A binder for this site on the DUF5666 domain-containing protein from Haladaptatus has to cover strands and loops in which acidic and basic side chains lie close together, interspersed with aromatic and aliphatic groups. The chemical problem is that a charge placed to pair with one target residue can repel its neighbour.

Target sequence: MTLVQTLGDVELGERIRMTVDGDSTIEGEATPVDYDPEERLRVEIDGEEDSRVRRDVRADRKNGDWTTPKVRRYTPNQGDWAVRGVVTDVRIEER

Starting minibinder, 87 residues: RRMLELFLALYEQIKDRPPEEVIRVFKKYAPDVSDEDLAELVAILLEMGDPEKHDEVADKASRWAAGVGMRIMEFYLLLEAVLEELQ

Folding the sequences together gives this model.
């Protein structure tokens, strides 16, 4: 099962635990997932950070192939989402 | 419920209503958010009428919630509550 398929099957409120760049861990509660098997995957997580910080994981399907899922971060003063690292492993816990 | 399903359902409920009615319902569940900020949210949700903008709408909505200091789960609970009232 691919990282995309694992993330795409996440249900609201399940806890996502990710290894990023092979060495750091990011975790949080899943919000409603945006998953189209032919186009894109995006899921925002609700972690313990500042209420104004957003973190999601995103992958896109390009020319029939999925990009590697990436963690992105947004704050109001940034103006746009910034890639923070590559997802190398995912575990899902039921709530 | 998946994200696009929620946004589309909400769009279908708000597209034919006066904006001030929609803002009033939102205000019931988010009384600390200004009418101006809620008007902005309604405008973002109305962009769901264009299928080419669905990804962009999700991004804008998340940024909107961050801008008003709302946790992302709190934002989705707000959307669900408003949808349930309008249905």
């Amino acid at each position: 099962m691919t990282l995309v398929q694992t993330l795409g099957d996440v249900e609201l409120g399940e806890r996502i635990r990710m290894t990023v760049d092979g060495d750091s861990t990011i975790e949080g509660e899943a919000t409603p997932v945006d998953y189209d098997p032919e186009e894109r995957l995006r899921v925002e997580i609700d972690g313990e950070e500042d209420s104004r910080v957003r973190r999601d994981v995103r992958a896109d399907r390009k020319n029939g192939d999925w990009t590697t899922p990436k963690v992105r971060r947004y704050t109001p003063n940034q103006g746009d989402w910034a890639v923070r690292g590559v997802v190398t492993d995912v575990r899902i816990e039921e709530r | 419920r998946r994200m696009l399903e929620l946004f589309l359902a909400l769009y279908e409920q708000i597209k034919d209503r006066p904006p001030e009615e929609v803002i009033r319902v939102f205000k019931k569940y988010a009384p600390d958010v200004s009418d101006e900020d809620l008007a902005e949210l309604v405008a973002i949700l109305l962009e769901m009428g264009d299928p080419e903008k669905h990804d962009e709408v999700a991004d804008k909505a998340s940024r909107w919630a961050a801008g008003v200091g709302m946790r992302i789960m709190e934002f989705y609970l707000l959307l669900e509550a408003v949808l349930e009232e309008l249905q």

All complexes described here are computed models, and the outcomes are predictions drawn from them rather than measurements.

At the start, the binder's N-terminus lies along target P32 to Y35. Its helix 4 runs from target R40 and R58 past W81 to Y74 and R54, the following loop meets target D46 and S51, and helix 5 rests against target L12 and T31. Each round mutates the incumbent, the best design so far.

## Round 1: H54Y/G69V

H54Y/G69V ranks far lower than the starting design. Binder H54, in helix 4, only grazes target R40, while loop residue G69 hydrogen bonds through its backbone to target S51. The variant cannot be placed reliably. Valine may strain a loop shape that glycine allows, but neither mutation is tested alone.

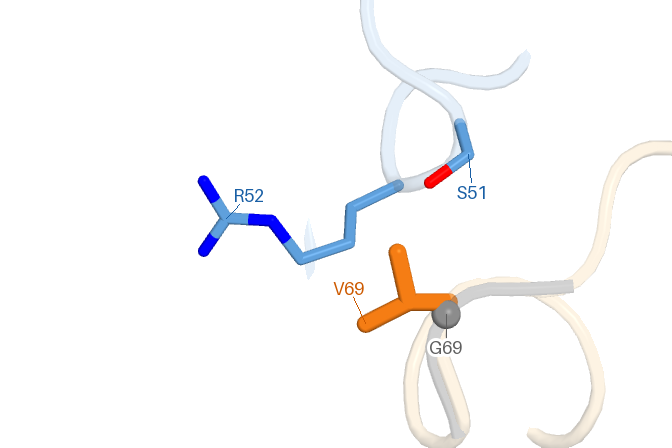
G69V laid onto the incumbent's pose near target S51 and R52, with the old residue gray, the new one orange and the target's residues blue. Throughout, dashed lines are the polar contacts of just the one model drawn; the text follows the consensus of the predictions, so the two can differ.

## Round 2: R63E

R63E, in helix 4, is predicted to be tolerated, ranking about level with the incumbent, which stays. The arginine forms a salt bridge with target D80 and a hydrogen bond to the G79 backbone. Glutamate gives these up, remains against target Y74, and gains packing and a hydrogen bond with W81. Binder D59 trades its own bond to W81 for a salt bridge with target R72, at the price of nearing the acidic D56. Gains and losses appear to cancel.

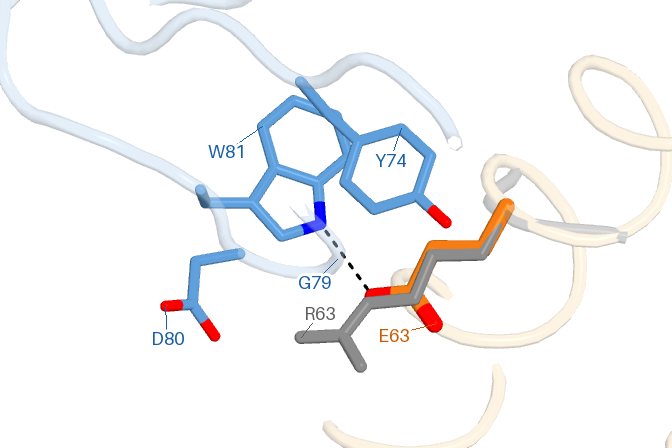
R63E with target Y74, G79, D80 and W81.

## Round 3: R63W/Y76I

R63W/Y76I is predicted to be severely damaging. It removes the binder arginine that pairs with target D80, along with the helix 5 tyrosine lying against target T31 and P32. No dependable pose emerges, so contacts cannot show which replacement is responsible.

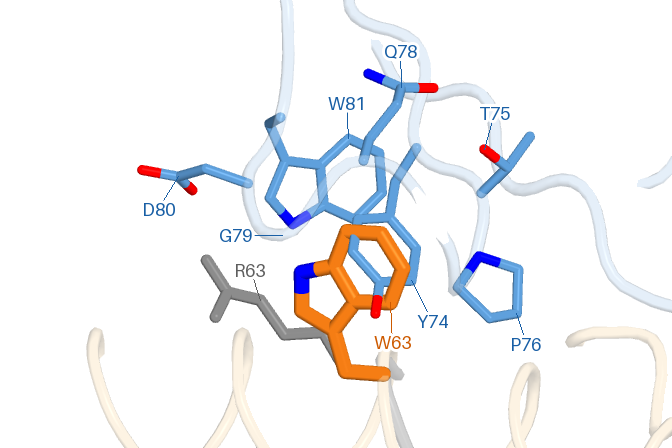
R63W overlaid on the incumbent's pose, among target residues including Y74, D80 and W81.

## Round 4: M3L/A58I

M3L/A58I is inferior by the score. In helix 1, leucine keeps the methionine's packing against target P32 and D34 but loses the backbone hydrogen bond with V33. In helix 4, isoleucine leans on target R42, which alanine hardly reaches. Binder R2, R63 and A65 also lose polar contacts, and together these losses may outweigh the added packing and a new salt bridge from binder D55 to target R42.

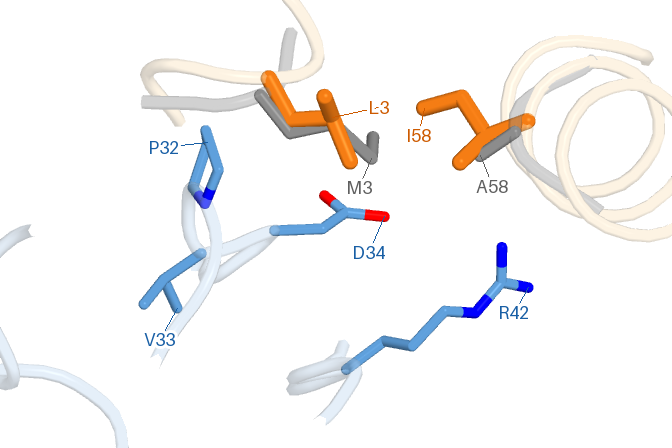
M3L/A58I with target P32, V33, D34 and R42.

## Round 5: A58F

A58F is predicted to stabilize the complex and becomes the incumbent. Where the helix 4 alanine just brushes target R42, phenylalanine lies against target D34. The ring probably fills unused space at the interface, covering a charged patch without adding another charge to it.

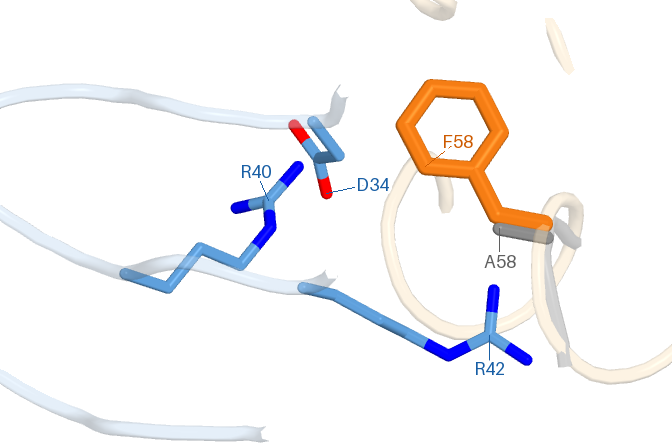
A58F with target D34, R40 and R42.

## Round 6: L4Y/R63E

L4Y/R63E is expected to hurt badly. Binder L4, in helix 1, has no lasting target contact, and tyrosine merely skims target D34 and R40. Binder E63 again engages target Y74 and W81, while binder D55 loses its salt bridge with target R40 and gains one with R42. Since R63E alone is tolerated in round 2, L4Y is the likelier cause, although the background now includes F58.

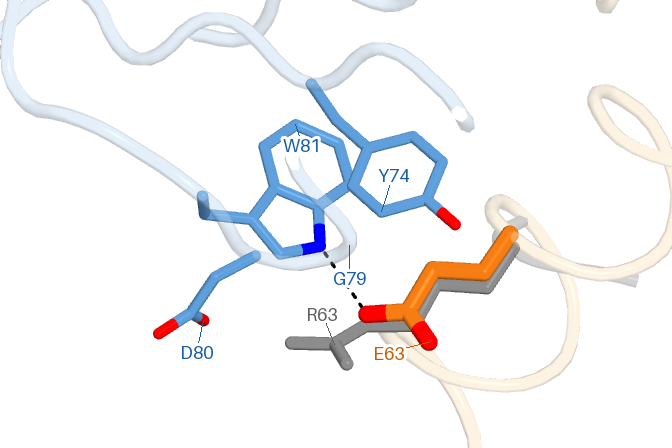
The R63E mutation of this pair, beside target Y74, G79, D80 and W81.

## Round 7: R2S/F58R/G67W

With R2S/F58R/G67W, the design ranks far lower. In the incumbent, N-terminal R2 hydrogen bonds to the backbone of target G8, F58 covers target D34, and G67 in helix 4 lightly touches target P76. The variant has no trustworthy pose. Losing the ring, placing a positive charge near target R42 and crowding the end of the helix are all possible causes.

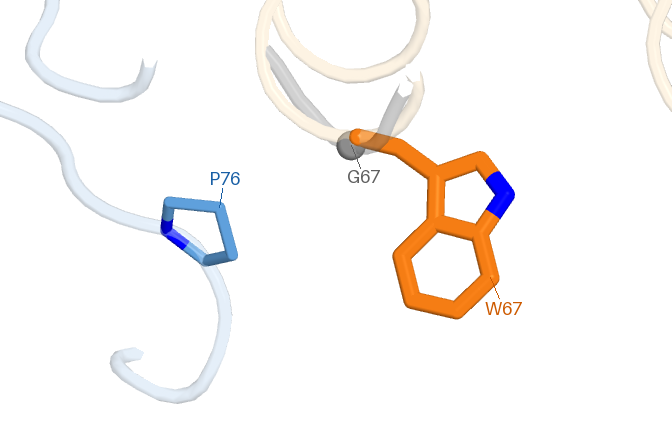
G67W superimposed on the incumbent's pose beside target P76.

## Round 8: R2E/D55N/I72V

R2E/D55N/I72V is predicted to destabilize the complex greatly. It reverses the charge of binder R2, neutralizes the helix 4 aspartate that pairs with target R40 and R58, and shortens a helix 5 side chain set among target T31, E44, D46 and R54. The lost salt bridges are a plausible cause, but the variant's placement is too uncertain to tell.

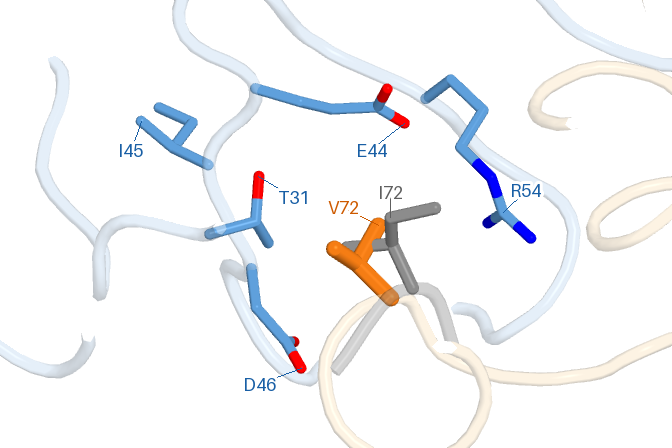
I72V laid onto the incumbent's pose, with target T31, E44, I45, D46 and R54.

## Round 9: R63E/I72G/L77E

R63E/I72G/L77E is superior by the score, and all three mutations are carried forward. Binder position 63 exchanges target G79 and D80 for W81, as before. G72 gives up most of the isoleucine's packing, and position 77, also in helix 5, makes no persistent target contact in either form. Meanwhile target R42 gains a salt bridge from binder D55 and packing from binder F58. Removing bulk at 72 may let helix 4 settle differently, though no single mutation can take the credit.

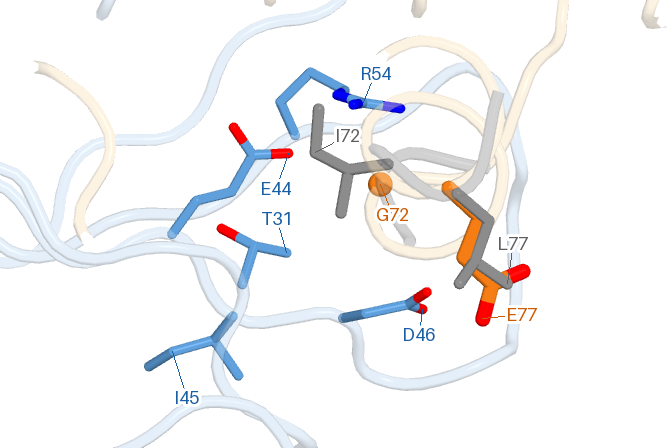
I72G/L77E, with target T31, E44, I45, D46 and R54.

## Round 10: D55N

D55N ranks lower than the new incumbent. The binder aspartate forms salt bridges with target R40, R42 and R58, whereas asparagine makes only glancing contact with them. The two side chains are nearly the same size, which points to charge: attraction to the arginine cluster seems to outweigh repulsion from nearby target D34.

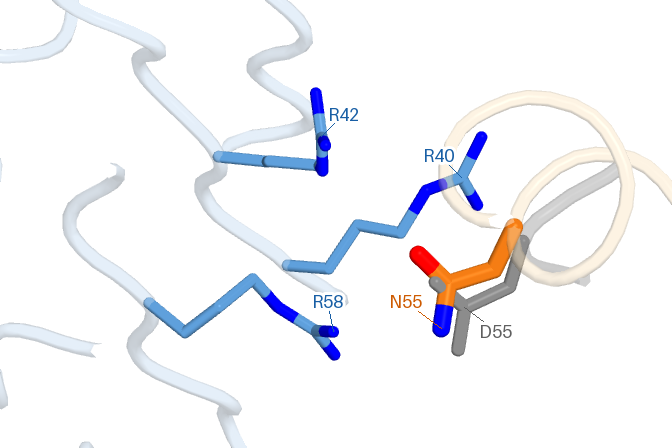
D55N with target R40, R42 and R58.

## Round 11: S34T/Y76R

S34T/Y76R is predicted to be advantageous, and both mutations join the incumbent. Binder position 34, in a loop, has no stable contact with the target before or after. At 76, tyrosine's packing against target T31 and P32 and its hydrogen bond to E44 give way to arginine lying against target L12. Binder R2 also settles onto target P32, V33 and D34, partly replacing binder M3. Y76R is the likelier contributor because it touches the target, but it is not isolated.

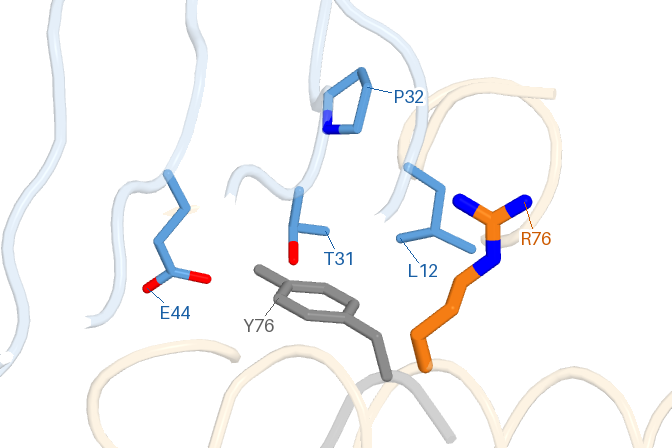
Y76R with target L12, T31, P32 and E44.

## Round 12: E63P

E63P is expected to hurt. Proline rests against target Y74 and W81 but lacks the glutamate's hydrogen bond to W81. Further along helix 4, binder D55 loses its salt bridge with target R42, and F58 leaves target D34. Proline has no backbone NH to donate within a helix, so a distortion could account for these distant losses.

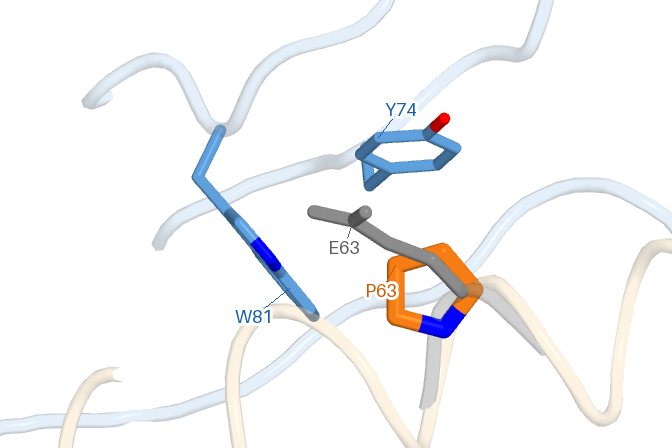
E63P with target Y74 and W81.

## Round 13: S62V

S62V, in helix 4, is predicted to destabilize the complex. The serine hydrogen bonds to target E44 and R54 while touching W81. Valine packs against R54 and W81 but makes neither bond, probably leaving charged groups partly covered without a polar partner.

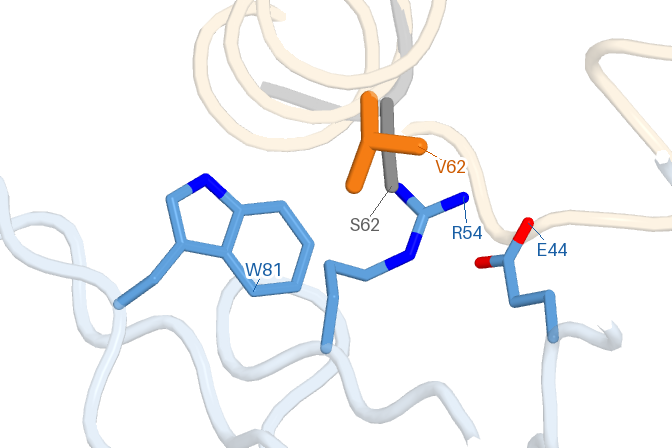
S62V with target E44, R54 and W81.

## Round 14: E63R/A66H

E63R/A66H is far inferior by the score. Binder E63 hydrogen bonds to target W81, and A66, late in helix 4, fits against target R52 and R54. The variant yields no convincing pose. Earlier incumbents accommodate arginine at 63, so suspicion falls on histidine crowding the two target arginines.

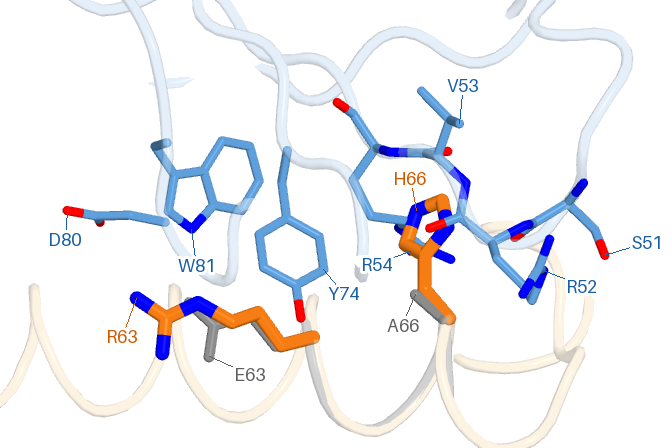
E63R/A66H overlaid on the incumbent's pose, among target residues including R52, R54, Y74 and W81.

## Round 15: R2K/S62I/M73R

R2K/S62I/M73R is predicted to be highly damaging. Lysine preserves binder R2's packing along target P32 to Y35 but drops the hydrogen bond to G8. Isoleucine at 62, like valine, forfeits the bonds to target E44 and R54. In helix 5, position 73 swaps packing on target L12 for a salt bridge with E29. Round 13 suggests that S62I contributes, and the new ion pair apparently fails to offset the combined losses.

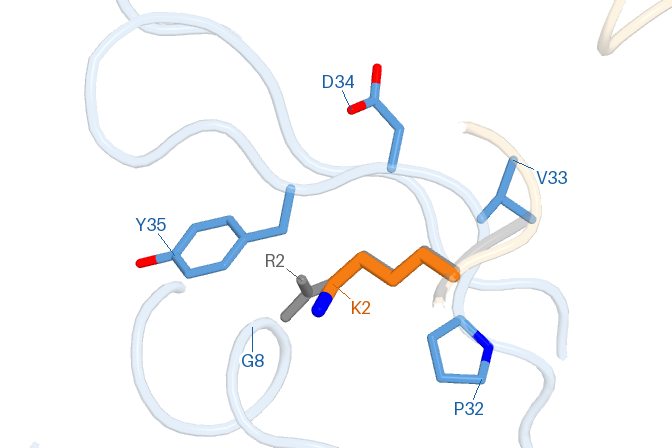
R2K with target G8, P32, V33, D34 and Y35.

## Round 16: D55Y/G69T

D55Y/G69T ranks far lower. Tyrosine removes the binder charge that pairs with target R42 and R58, and threonine puts a branched side chain on the loop glycine beside target S51. No reliable pose is available, but the result agrees with both the cost of neutralizing D55 in round 10 and the loop strain suspected in round 1.

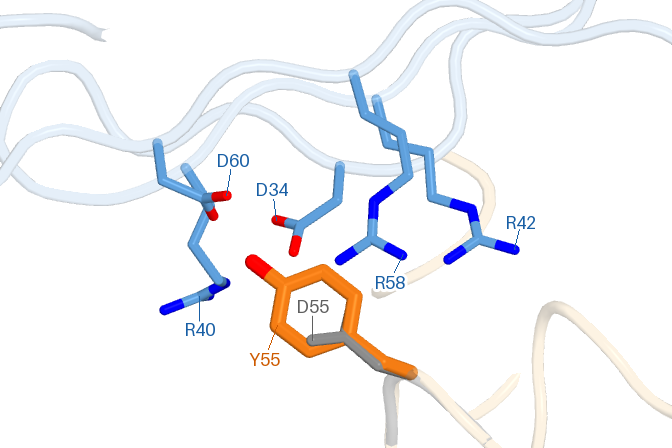
D55Y superimposed on the incumbent's pose, with target D34, R40, R42, R58 and D60.

## Round 17: A66P/R71T/R76L

A66P/R71T/R76L is expected to hurt greatly. Proline at 66 contacts target S51 instead of R52 and R54, and may deform helix 4. The binder's loop residue R71 pairs with target D46 and hydrogen bonds to the E48 and E49 backbone, whereas threonine holds no lasting contact. Leucine at 76 still reaches target L12, but binder F58 comes away from target D34 and R42. The contacts implicate A66P and R71T most, without separating them.

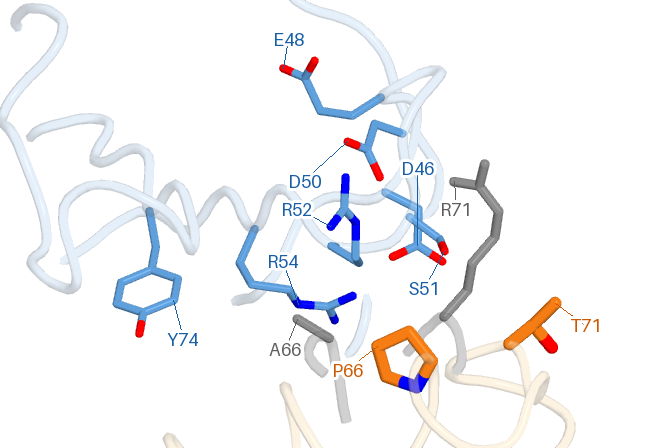
A66P/R71T among target residues including D46, E48, S51, R52 and R54.

## The resulting design

The best design is the incumbent from round 11, which carries S34T/A58F/R63E/I72G/Y76R/L77E. It ranks far higher than the start, and its interface is predicted with confidence.

Final sequence: RRMLELFLALYEQIKDRPPEEVIRVFKKYAPDVTDEDLAELVAILLEMGDPEKHDEVFDKASEWAAGVGMRGMEFRELLEAVLEELQ

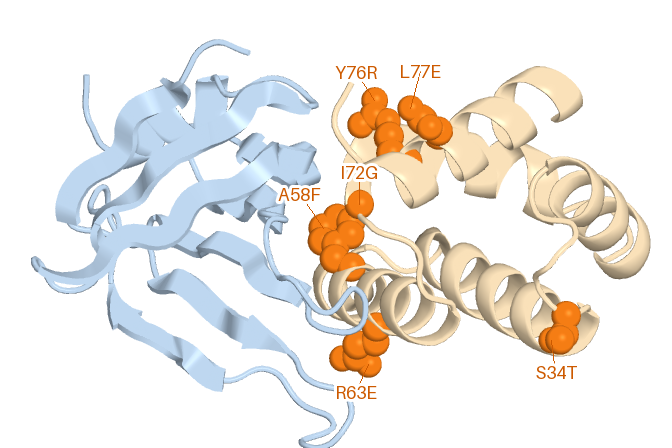
The whole final complex, with the target pale blue, the binder pale orange and side chains that differ from the start as orange spheres.

## What this target wants

The predictions favor a binder whose helix 4 carries the interface. Single mutations give the clearest support: an acid at binder position 55 for the target's arginine cluster, a phenyl ring at 58 over target D34 and R42, and a small hydroxyl side chain at 62 between target E44 and R54. Glutamate at 63 suits target Y74 and W81, though alone it ranks level with arginine. Binder D59, never mutated, adds salt bridges to target R42 and R72.

Combined mutations give weaker support for small residues at binder positions 66, 67, 69 and 72, arginine at 71 for target D46, and arginine at 2 along target P32 to Y35, next to backbone hydrogen bonds from binder M3 and L4. The favored design also covers target L12 with the long side chains of M73 and R76.

The predictions argue against neutralizing binder position 55, placing a branched hydrophobic residue at 62 and putting proline in helix 4. More tentatively, they also disfavor adding bulk where that helix turns into the following loop.